# Changing a nanobody against a DUF6883 protein, one residue at a time

The target is a DUF6883 domain-containing protein from Desulfobacterales.

Target sequence: MTLGDIVDEIFIDPRKLTHYALNLNSLHGKHKAIVFQKVFNYNQNNHNHLLKQLQNKALKSETFFHSKDKYGSRYTVDIDIEGINKQKGTVRTGWIITKNSNQARLATIYVLKEKK

Starting nanobody, numbered sequentially rather than by an antibody scheme: QVQLVESGGGLVQAGGSLRLSCAASGYTGGIHIYGWFRQAPGKEREGVAAMIVFVGYTLYADSVKGRFTISRDKGKNTVYLQMDSLKPEDTATYYCAAEGWGRGDYDEYQWGQGTQVTVSS

Predicted structure:
Amino acid sequence: MTLGDIVDEIFIDPRKLTHYALNLNSLHGKHKAIVFQKVFNYNQNNHNHLLKQLQNKALKSETFFHSKDKYGSRYTVDIDIEGINKQKGTVRTGWIITKNSNQARLATIYVLKEKK
Amino acid sequence: QVQLVESGGGLVQAGGSLRLSCAASGYTGGIHIYGWFRQAPGKEREGVAAMIVFVGYTLYADSVKGRFTISRDKGKNTVYLQMDSLKPEDTATYYCAAEGWGRGDYDEYQWGQGTQVTVSS
Repeated sequence: MTLGDIVDEIFIDPRKLTHYALNLNSLHGKHKAIVFQKVFNYNQNNHNHLLKQLQNKALKSETFFHSKDKYGSRYTVDIDIEGINKQKGTVRTGWIITKNSNQARLATIYVLKEKK
Repeated sequence: QVQLVESGGGLVQAGGSLRLSCAASGYTGGIHIYGWFRQAPGKEREGVAAMIVFVGYTLYADSVKGRFTISRDKGKNTVYLQMDSLKPEDTATYYCAAEGWGRGDYDEYQWGQGTQVTVSS
């Protein structure tokens, strides 16, 4: 089952990357940002290269149910990502689908593992 | 409901050591980051150490590198901060934090109530 079997489209607020997961100055996001920089050489300035891969791959990737609560249904999608210098790894993404929505919204993103 | 409970704070002389513990309960989805933060009076809360569970990285603020060590007990959802060679500037309230997926639109740390560490000269 792919994310595209559940929704027709995705939405990624770029601030999930620029203000959080790739932001070394964010109290809440700096630990993710350090890992993205170490593994993939991603940062705030080159975030579009990561964003494009997420937009191109998320709907086609295998998805797994994670949980359901008052915010909606949540699914995880593990996406193979290539870094700026062709480093390879897997990024875990979490998507929320509110009730009666045909759109999955990116809720969380972090590096799952390096590949060499 | 998620709870984080810190312990191990206290008064110690400069050059001394303390070991902080944090017990996490109520997590049903995986925890992917454990963190230790501190806040001195009149200052903003700052990150001290973090453990990125799946990639196995540990991260430290420059001011504590080589002196502090984060670790965890995989079987008990317990994270530790070993603090060696303590300095008066390490005096602060120390907060345990954990980040798990599924809380609203952002991953956010859940916070403990804090434990006081006071380092006398």

Every structure and every verdict on binding here comes from a computed prediction of the interface, not from measurement.

## Round 1: p.Val55Asn

Val55, in the nanobody's CDR2, rests against target Val111. With asparagine in its place, the design ranks worse, and the starting sequence remains the reference, the best design so far. The variant has no reliable pose from which to read contacts. A polar amide is plausibly a poor partner for a hydrophobic neighbor.

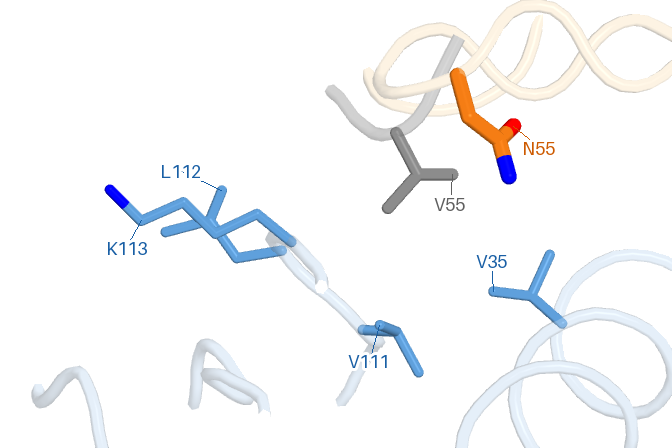
The p.Val55Asn change near target Val35, Val111, Leu112 and Lys113, with the old side chain gray, the new one orange and target residues blue. Throughout, dashed lines are the polar contacts of just the one model drawn; the description keeps to bonds found in a majority of the models.

## Round 2: p.Gly104Glu

Gly104 in CDR3 only grazes target Tyr71, Arg74 and Ala107. Glutamate here leaves the ranking essentially unchanged, so glycine stays. The new side chain brushes target Ile96, while nanobody Glu99 gains packing against target Lys32. The added charge forms no salt bridge, which may be why it brings no advantage.

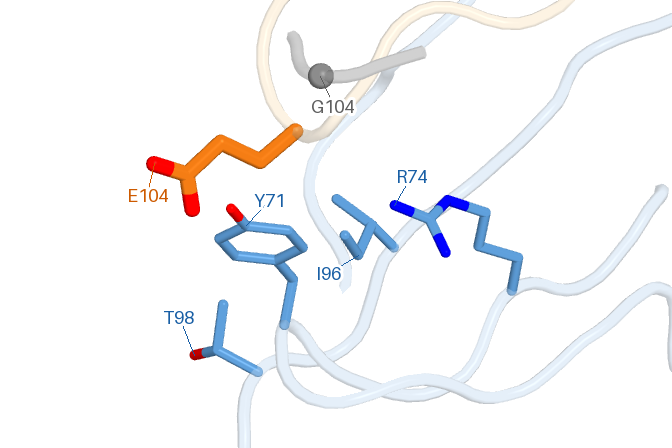
The p.Gly104Glu change with target Tyr71, Arg74, Ile96 and Thr98.

## Round 3: p.Gly102Leu

Gly102 in CDR3 is linked to target Arg74 by a backbone hydrogen bond. The leucine variant comes out far ahead in the prediction and becomes the reference.

The backbone bond now goes to target His66. Next door, nanobody Trp101 extends its packing to target Tyr75, Thr76 and Ala107. Meanwhile, nanobody Glu99 loses its salt bridge to target Lys32, and nanobody Asp107 its packing against target Thr108. Replacing a flexible glycine may settle the loop in a shape that seats the tryptophan better, outweighing those losses.

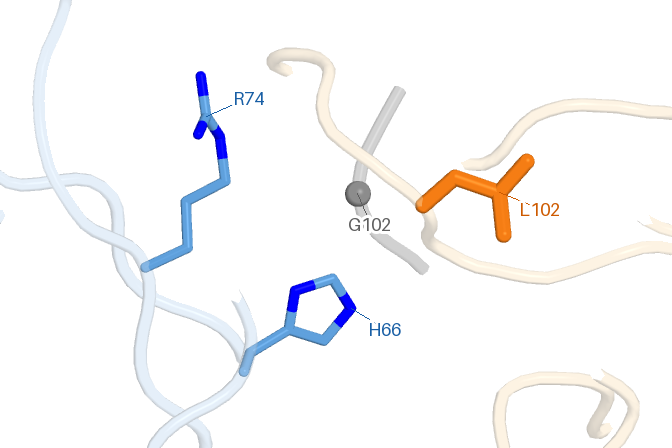
The p.Gly102Leu change beside target His66 and Arg74.

## Round 4: p.Val55Ile

In the new reference, nanobody Val55 lies against target Val111 and Lys113. Isoleucine adds just a methylene group. The design ranks far worse and is dropped. No dependable pose emerges, but since polar asparagine and hydrophobic isoleucine both lose, this site seems to care about valine's size as well as its chemistry.

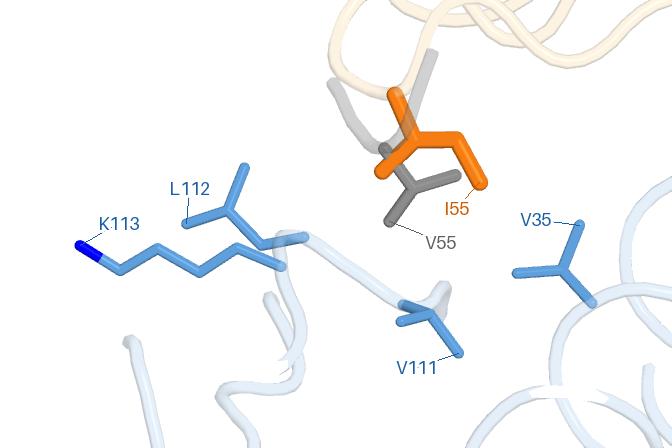
The p.Val55Ile change among target Val35, Val111, Leu112 and Lys113.

## Round 5: p.Tyr106Asp

Tyr106 in CDR3 makes only glancing contact with target Lys16 and Ala107. With aspartate, the nanobody is predicted to bind much more weakly, and tyrosine is kept.

Asp106 does form a salt bridge with target Lys16, and polar contacts return elsewhere. However, nanobody His32, Val55 and Asp105 lose their packing against target Lys32, Val111 and Ile96, respectively. The aromatic ring may support the loop's shape in a way that a new charge pair cannot replace.

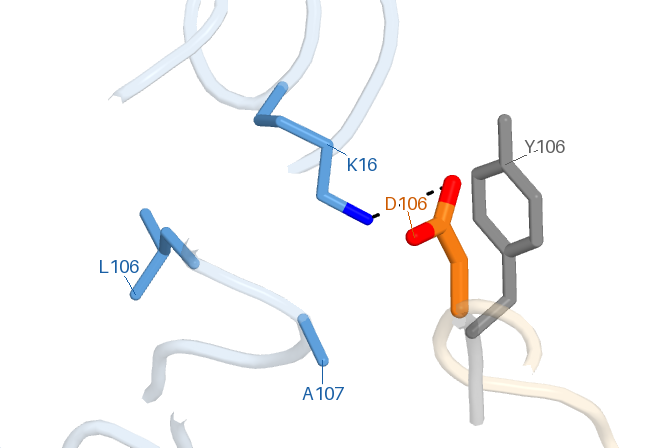
The p.Tyr106Asp change with target Lys16, Leu106 and Ala107.

## Round 6: p.Trp101Phe

Trp101 in CDR3 nestles among target His66, Arg74, Tyr75, Thr76, Gly94, Trp95, Ala107 and Thr108, with a backbone hydrogen bond to that histidine. Phenylalanine puts the design far behind in the prediction, so the reference stands. The variant cannot be placed with confidence. Its smaller ring probably fails to cover the broad patch of target strands that the indole spans.

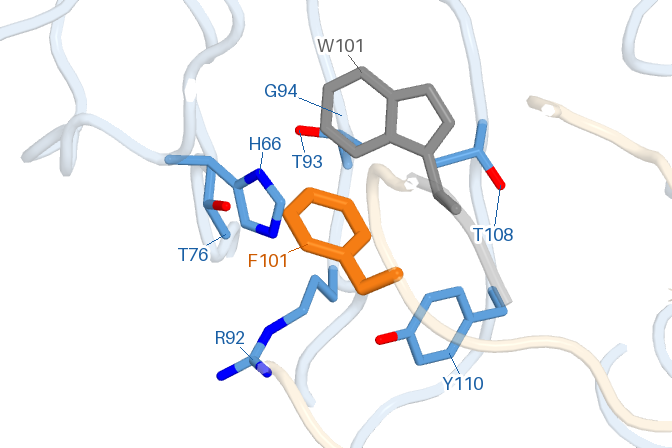
The p.Trp101Phe change amid target residues including His66, Thr76, Gly94 and Thr108.

## Round 7: p.Arg103Phe

Arg103 in CDR3 shares a backbone hydrogen bond with target Arg74. The phenylalanine variant is expected to be a much weaker binder and is set aside. Phe103 merely skims target Asp69 and Arg74, the hydrogen bond is gone, and nanobody Asp105 loses its packing with target Ile96. Even a backbone contact can depend on the side chain, perhaps through its influence on loop shape.

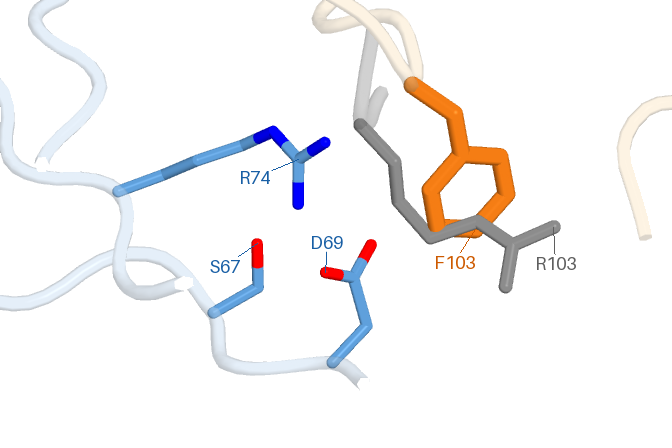
The p.Arg103Phe change near target Ser67, Asp69 and Arg74.

## Round 8: p.Asp107Gln

Asp107 in CDR3 forms a salt bridge with target Lys32 and a hydrogen bond with target Thr108. Glutamine ranks far worse and is not carried forward. Its pose is uncertain, but a neutral amide cannot make the salt bridge, and the longer side chain may also misplace the hydrogen bond.

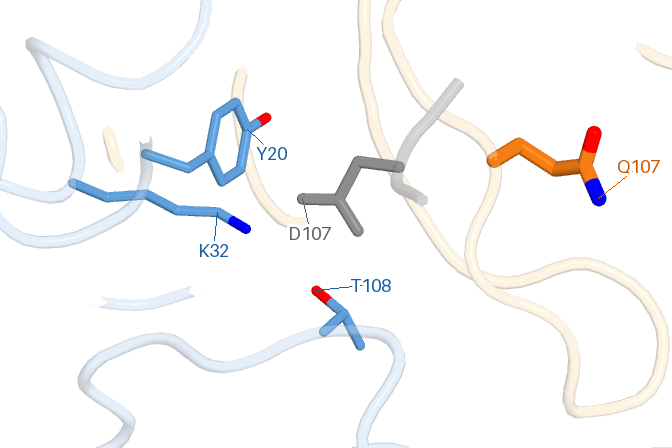
The p.Asp107Gln variant laid onto the reference's pose, with target Tyr20, Lys32 and Thr108.

## Round 9: p.Ile33His

Ile33 in CDR1 lightly touches target His31 and Lys32. Histidine here is predicted to make binding much weaker, so isoleucine remains. There is no trustworthy pose, and the faint original contacts do not explain so large a loss. A rigid, polar ring may simply fit badly in this space.

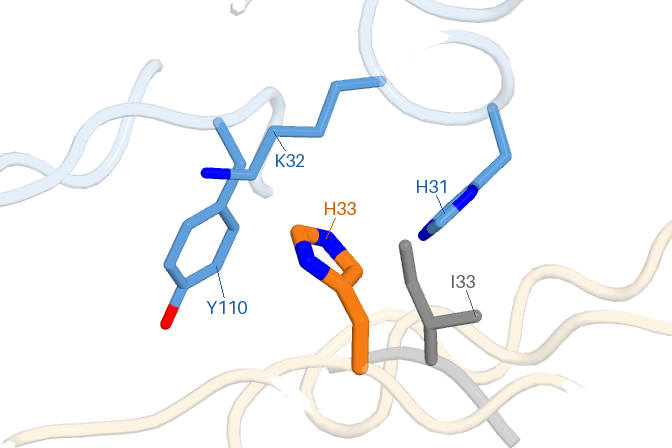
The p.Ile33His change beside target His31, Lys32 and Tyr110.

## Round 10: p.Leu102His

Nanobody Leu102 has a backbone hydrogen bond to target His66. Changed to histidine, it yields a design that comes out behind in the prediction, and leucine is retained. His102 makes no lasting contact with the target. Some contacts appear elsewhere, but nanobody His32 and Asp105 lose packing with target Lys32 and Ile96, respectively. A polar ring may hold the loop less well than leucine does.

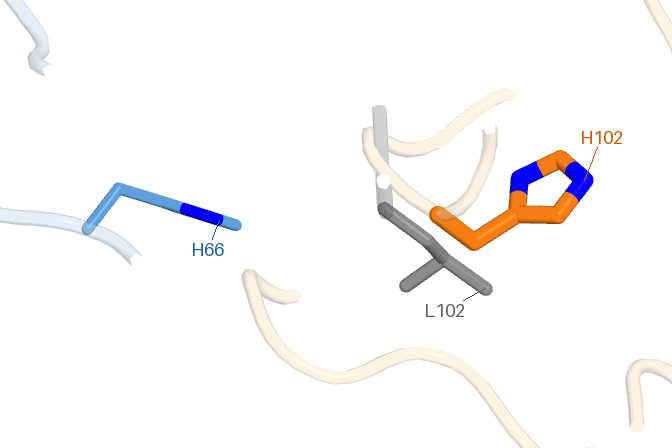
The p.Leu102His change with target His66.

## Round 11: p.Tyr57His

Tyr57 in CDR2 lies along the target's helical residues Val35, Lys38 and Val39 and hydrogen-bonds to target Glu114. Histidine ranks far worse, leaving the reference as it is. The prediction settles on no clear pose. A shorter, more polar ring is unlikely both to cover the helix and to reach the glutamate.

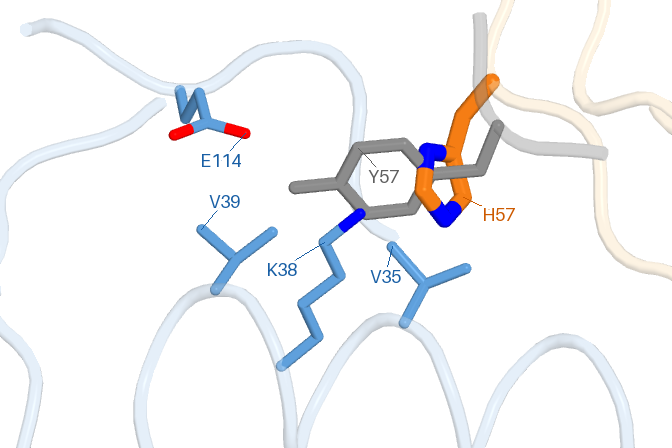
The p.Tyr57His change among target Val35, Lys38, Val39 and Glu114.

## Round 12: p.Leu102Met

Methionine replaces nanobody Leu102, the residue with a backbone bond to target His66. A weaker binder is expected, and the change is discarded.

Met102 only brushes target Arg74. Although nanobody Glu99 regains its salt bridge, several packing contacts disappear, including that of nanobody Trp101 with target Ala107. Hydrophobicity alone is apparently not enough, and a branched side chain may steady the loop better than a flexible, linear one.

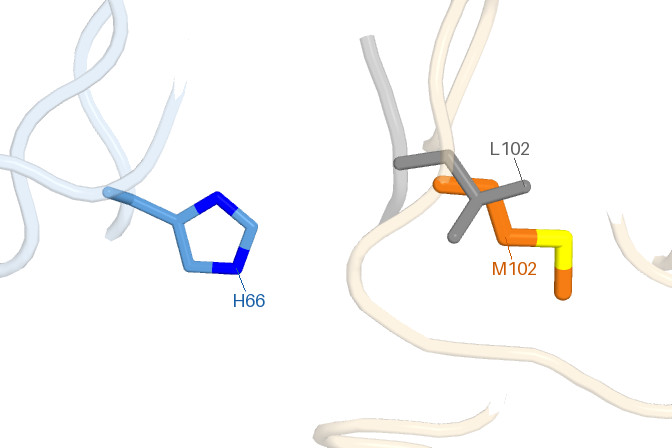
The p.Leu102Met change beside target His66.

## Round 13: p.Ile52Ala

Ile52 in CDR2 sits against target Val35, and alanine trims it to a methyl group. This design is predicted to bind more tightly and becomes the reference, carrying p.Ile52Ala + p.Gly102Leu.

Ala52 scarcely reaches target Val35, and nanobody Tyr57 also loses its packing there, while nanobody Glu99 recovers its salt bridge to target Lys32. That bridge also returns in losing variants, so it is an incomplete explanation. Removing bulk may let CDR2 settle more comfortably against the target.

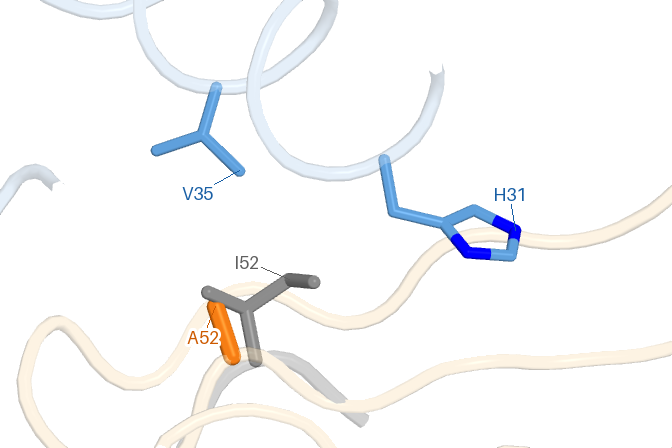
The p.Ile52Ala change near target His31 and Val35.

## Round 14: p.Asp107His

Nanobody Asp107 still pairs with target Lys32 and hydrogen-bonds to target Thr108. The histidine variant ranks worse, so aspartate stays. His107 keeps no stable contact with the target. Nanobody Tyr109 gains a hydrogen bond to target His31, but nanobody Trp101 loses packing with target Thr76. Together with the glutamine result, this suggests that the site needs a short, negatively charged side chain.

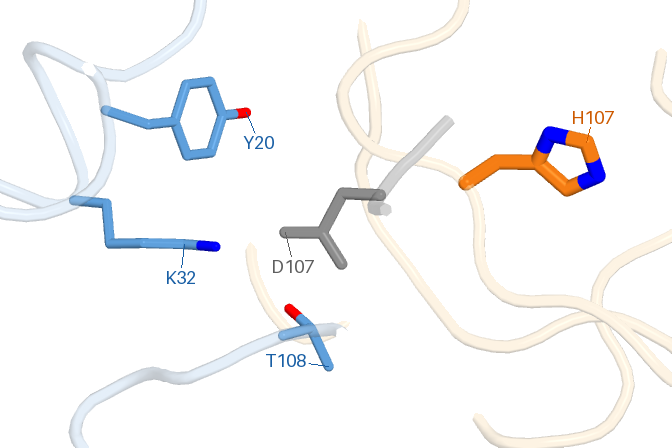
The p.Asp107His change with target Tyr20, Lys32 and Thr108.

## Round 15: p.Asp105Val

Asp105 in CDR3 makes a salt bridge with target Arg105, a backbone hydrogen bond with target Lys16 and a packing contact with target Ile96. Valine falls behind in the prediction and is not kept. Val105 leans on target Tyr71 and Ile96, and nanobody Tyr106 on target Lys16. The added packing apparently does not repay the lost polar bonds.

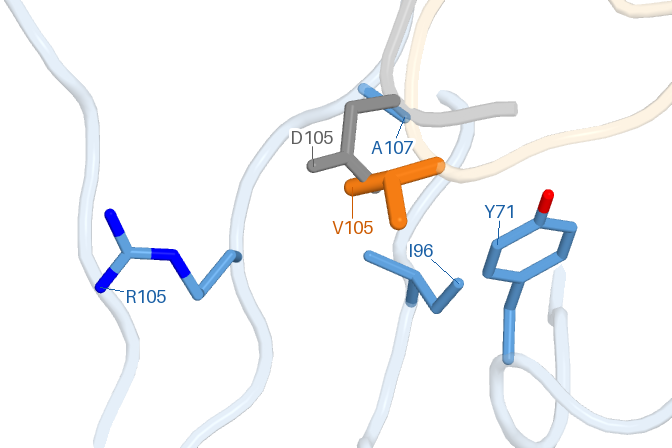
The p.Asp105Val change among target Tyr71, Ile96, Arg105 and Ala107.

## Round 16: p.Val55Leu

Nanobody Val55 contacts target Val111 and Lys113 and, in this reference, forms a backbone-to-backbone hydrogen bond with target Leu112. With leucine, much weaker binding is predicted, and valine holds its place.

Leu55 presses against target Val111, Leu112 and Lys113, but the backbone bond is missing. The larger side chain may hold the two main chains apart. A snug, valine-shaped hydrophobic site would also account for the isoleucine and asparagine results.

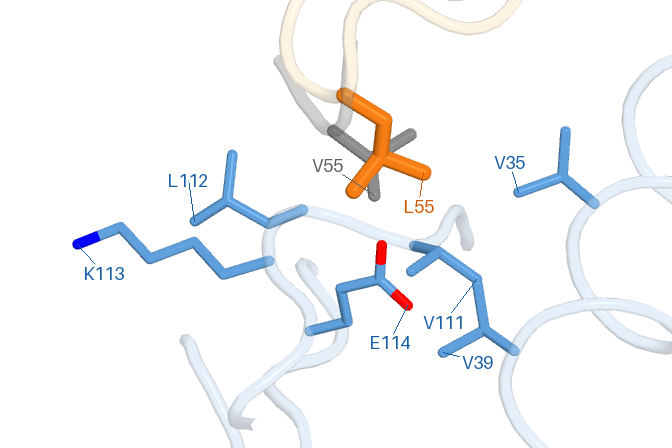
The p.Val55Leu change with target residues including Val111, Leu112 and Lys113.

## Round 17: p.Leu102Val

In the current reference, nanobody Leu102 only grazes target His66. Valine ranks about level with it, so leucine is carried forward. Val102 lightly touches target His66 and Ser67. Since valine matches leucine where glycine, histidine and methionine trail it, a branched aliphatic side chain seems to be what counts, perhaps by shaping the loop.

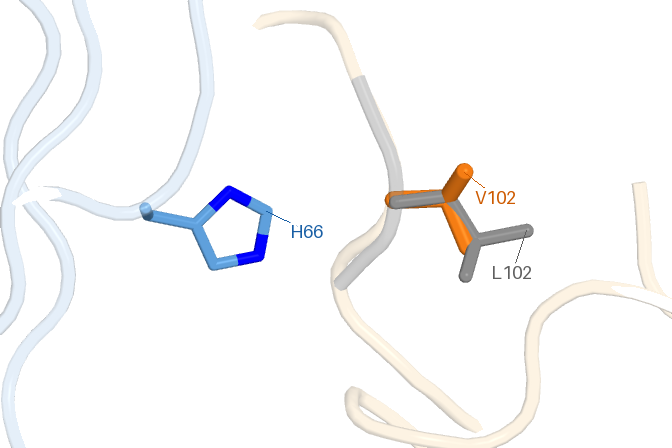
The p.Leu102Val change next to target His66.

## Round 18: p.Gly100Tyr

Gly100 in CDR3 has no persistent contact with the target. With tyrosine there, the design ranks far better and becomes the reference.

Tyr100 makes no persistent target contact either, and the only gain is that nanobody Arg103 now lies against target Arg74. The contacts hardly explain an improvement this large. As at position 102, replacing glycine may restrict CDR3 to a shape that suits the target.

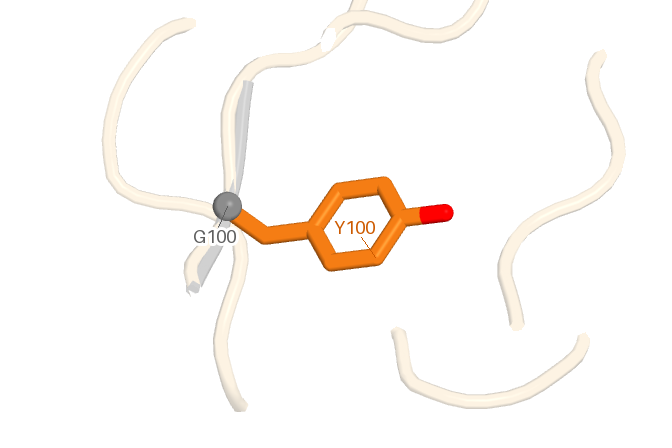
The p.Gly100Tyr change, with no target residue close enough to be drawn.

## The resulting design

The best design overall carries p.Ile52Ala + p.Gly100Tyr + p.Gly102Leu. It ranks far better than the starting nanobody, and its interface is predicted with confidence.

Final sequence: QVQLVESGGGLVQAGGSLRLSCAASGYTGGIHIYGWFRQAPGKEREGVAAMAVFVGYTLYADSVKGRFTISRDKGKNTVYLQMDSLKPEDTATYYCAAEYWLRGDYDEYQWGQGTQVTVSS

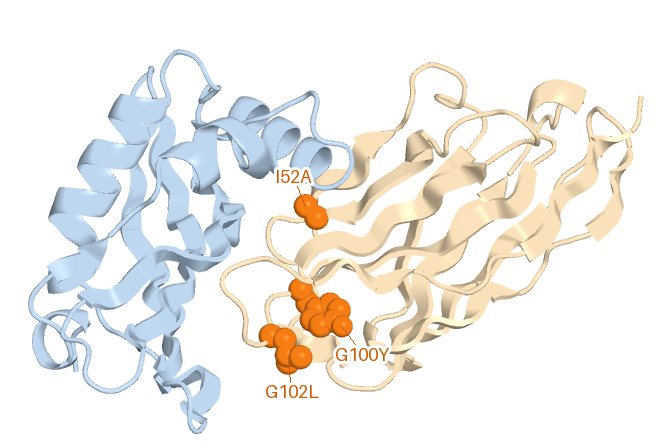
The whole final complex, with the target pale blue, the nanobody pale orange and the side chains that differ from the start as orange spheres.

## What this target wants from a binder

In CDR3, the predictions favor a tryptophan at 101 spread across the target's strands, with aspartates at 105 and 107 to meet target Arg105 and Lys32, respectively. Nanobody Glu99 also pairs with that lysine, though it is never varied. On either side of the tryptophan, tyrosine at 100 and leucine or valine at 102 are preferred to glycine, probably because they organize the loop.

In CDR2, the predictions favor a precise fit: valine at 55 beside the target strand from Val111 to Lys113, tyrosine at 57 reaching from the target's helix to its Glu114, and a small alanine at 52.

The changes they disfavor are enlarging nanobody Val55 or making it polar, shrinking the rings at 57 and 101, and removing the charge at 105 or 107. Nanobody Ile33, Arg103 and Tyr106 also deserve caution, since the one replacement tried at each ranks far worse despite their modest contacts. An extra salt bridge or hydrophobic contact is not expected to help if it costs the fit already in place.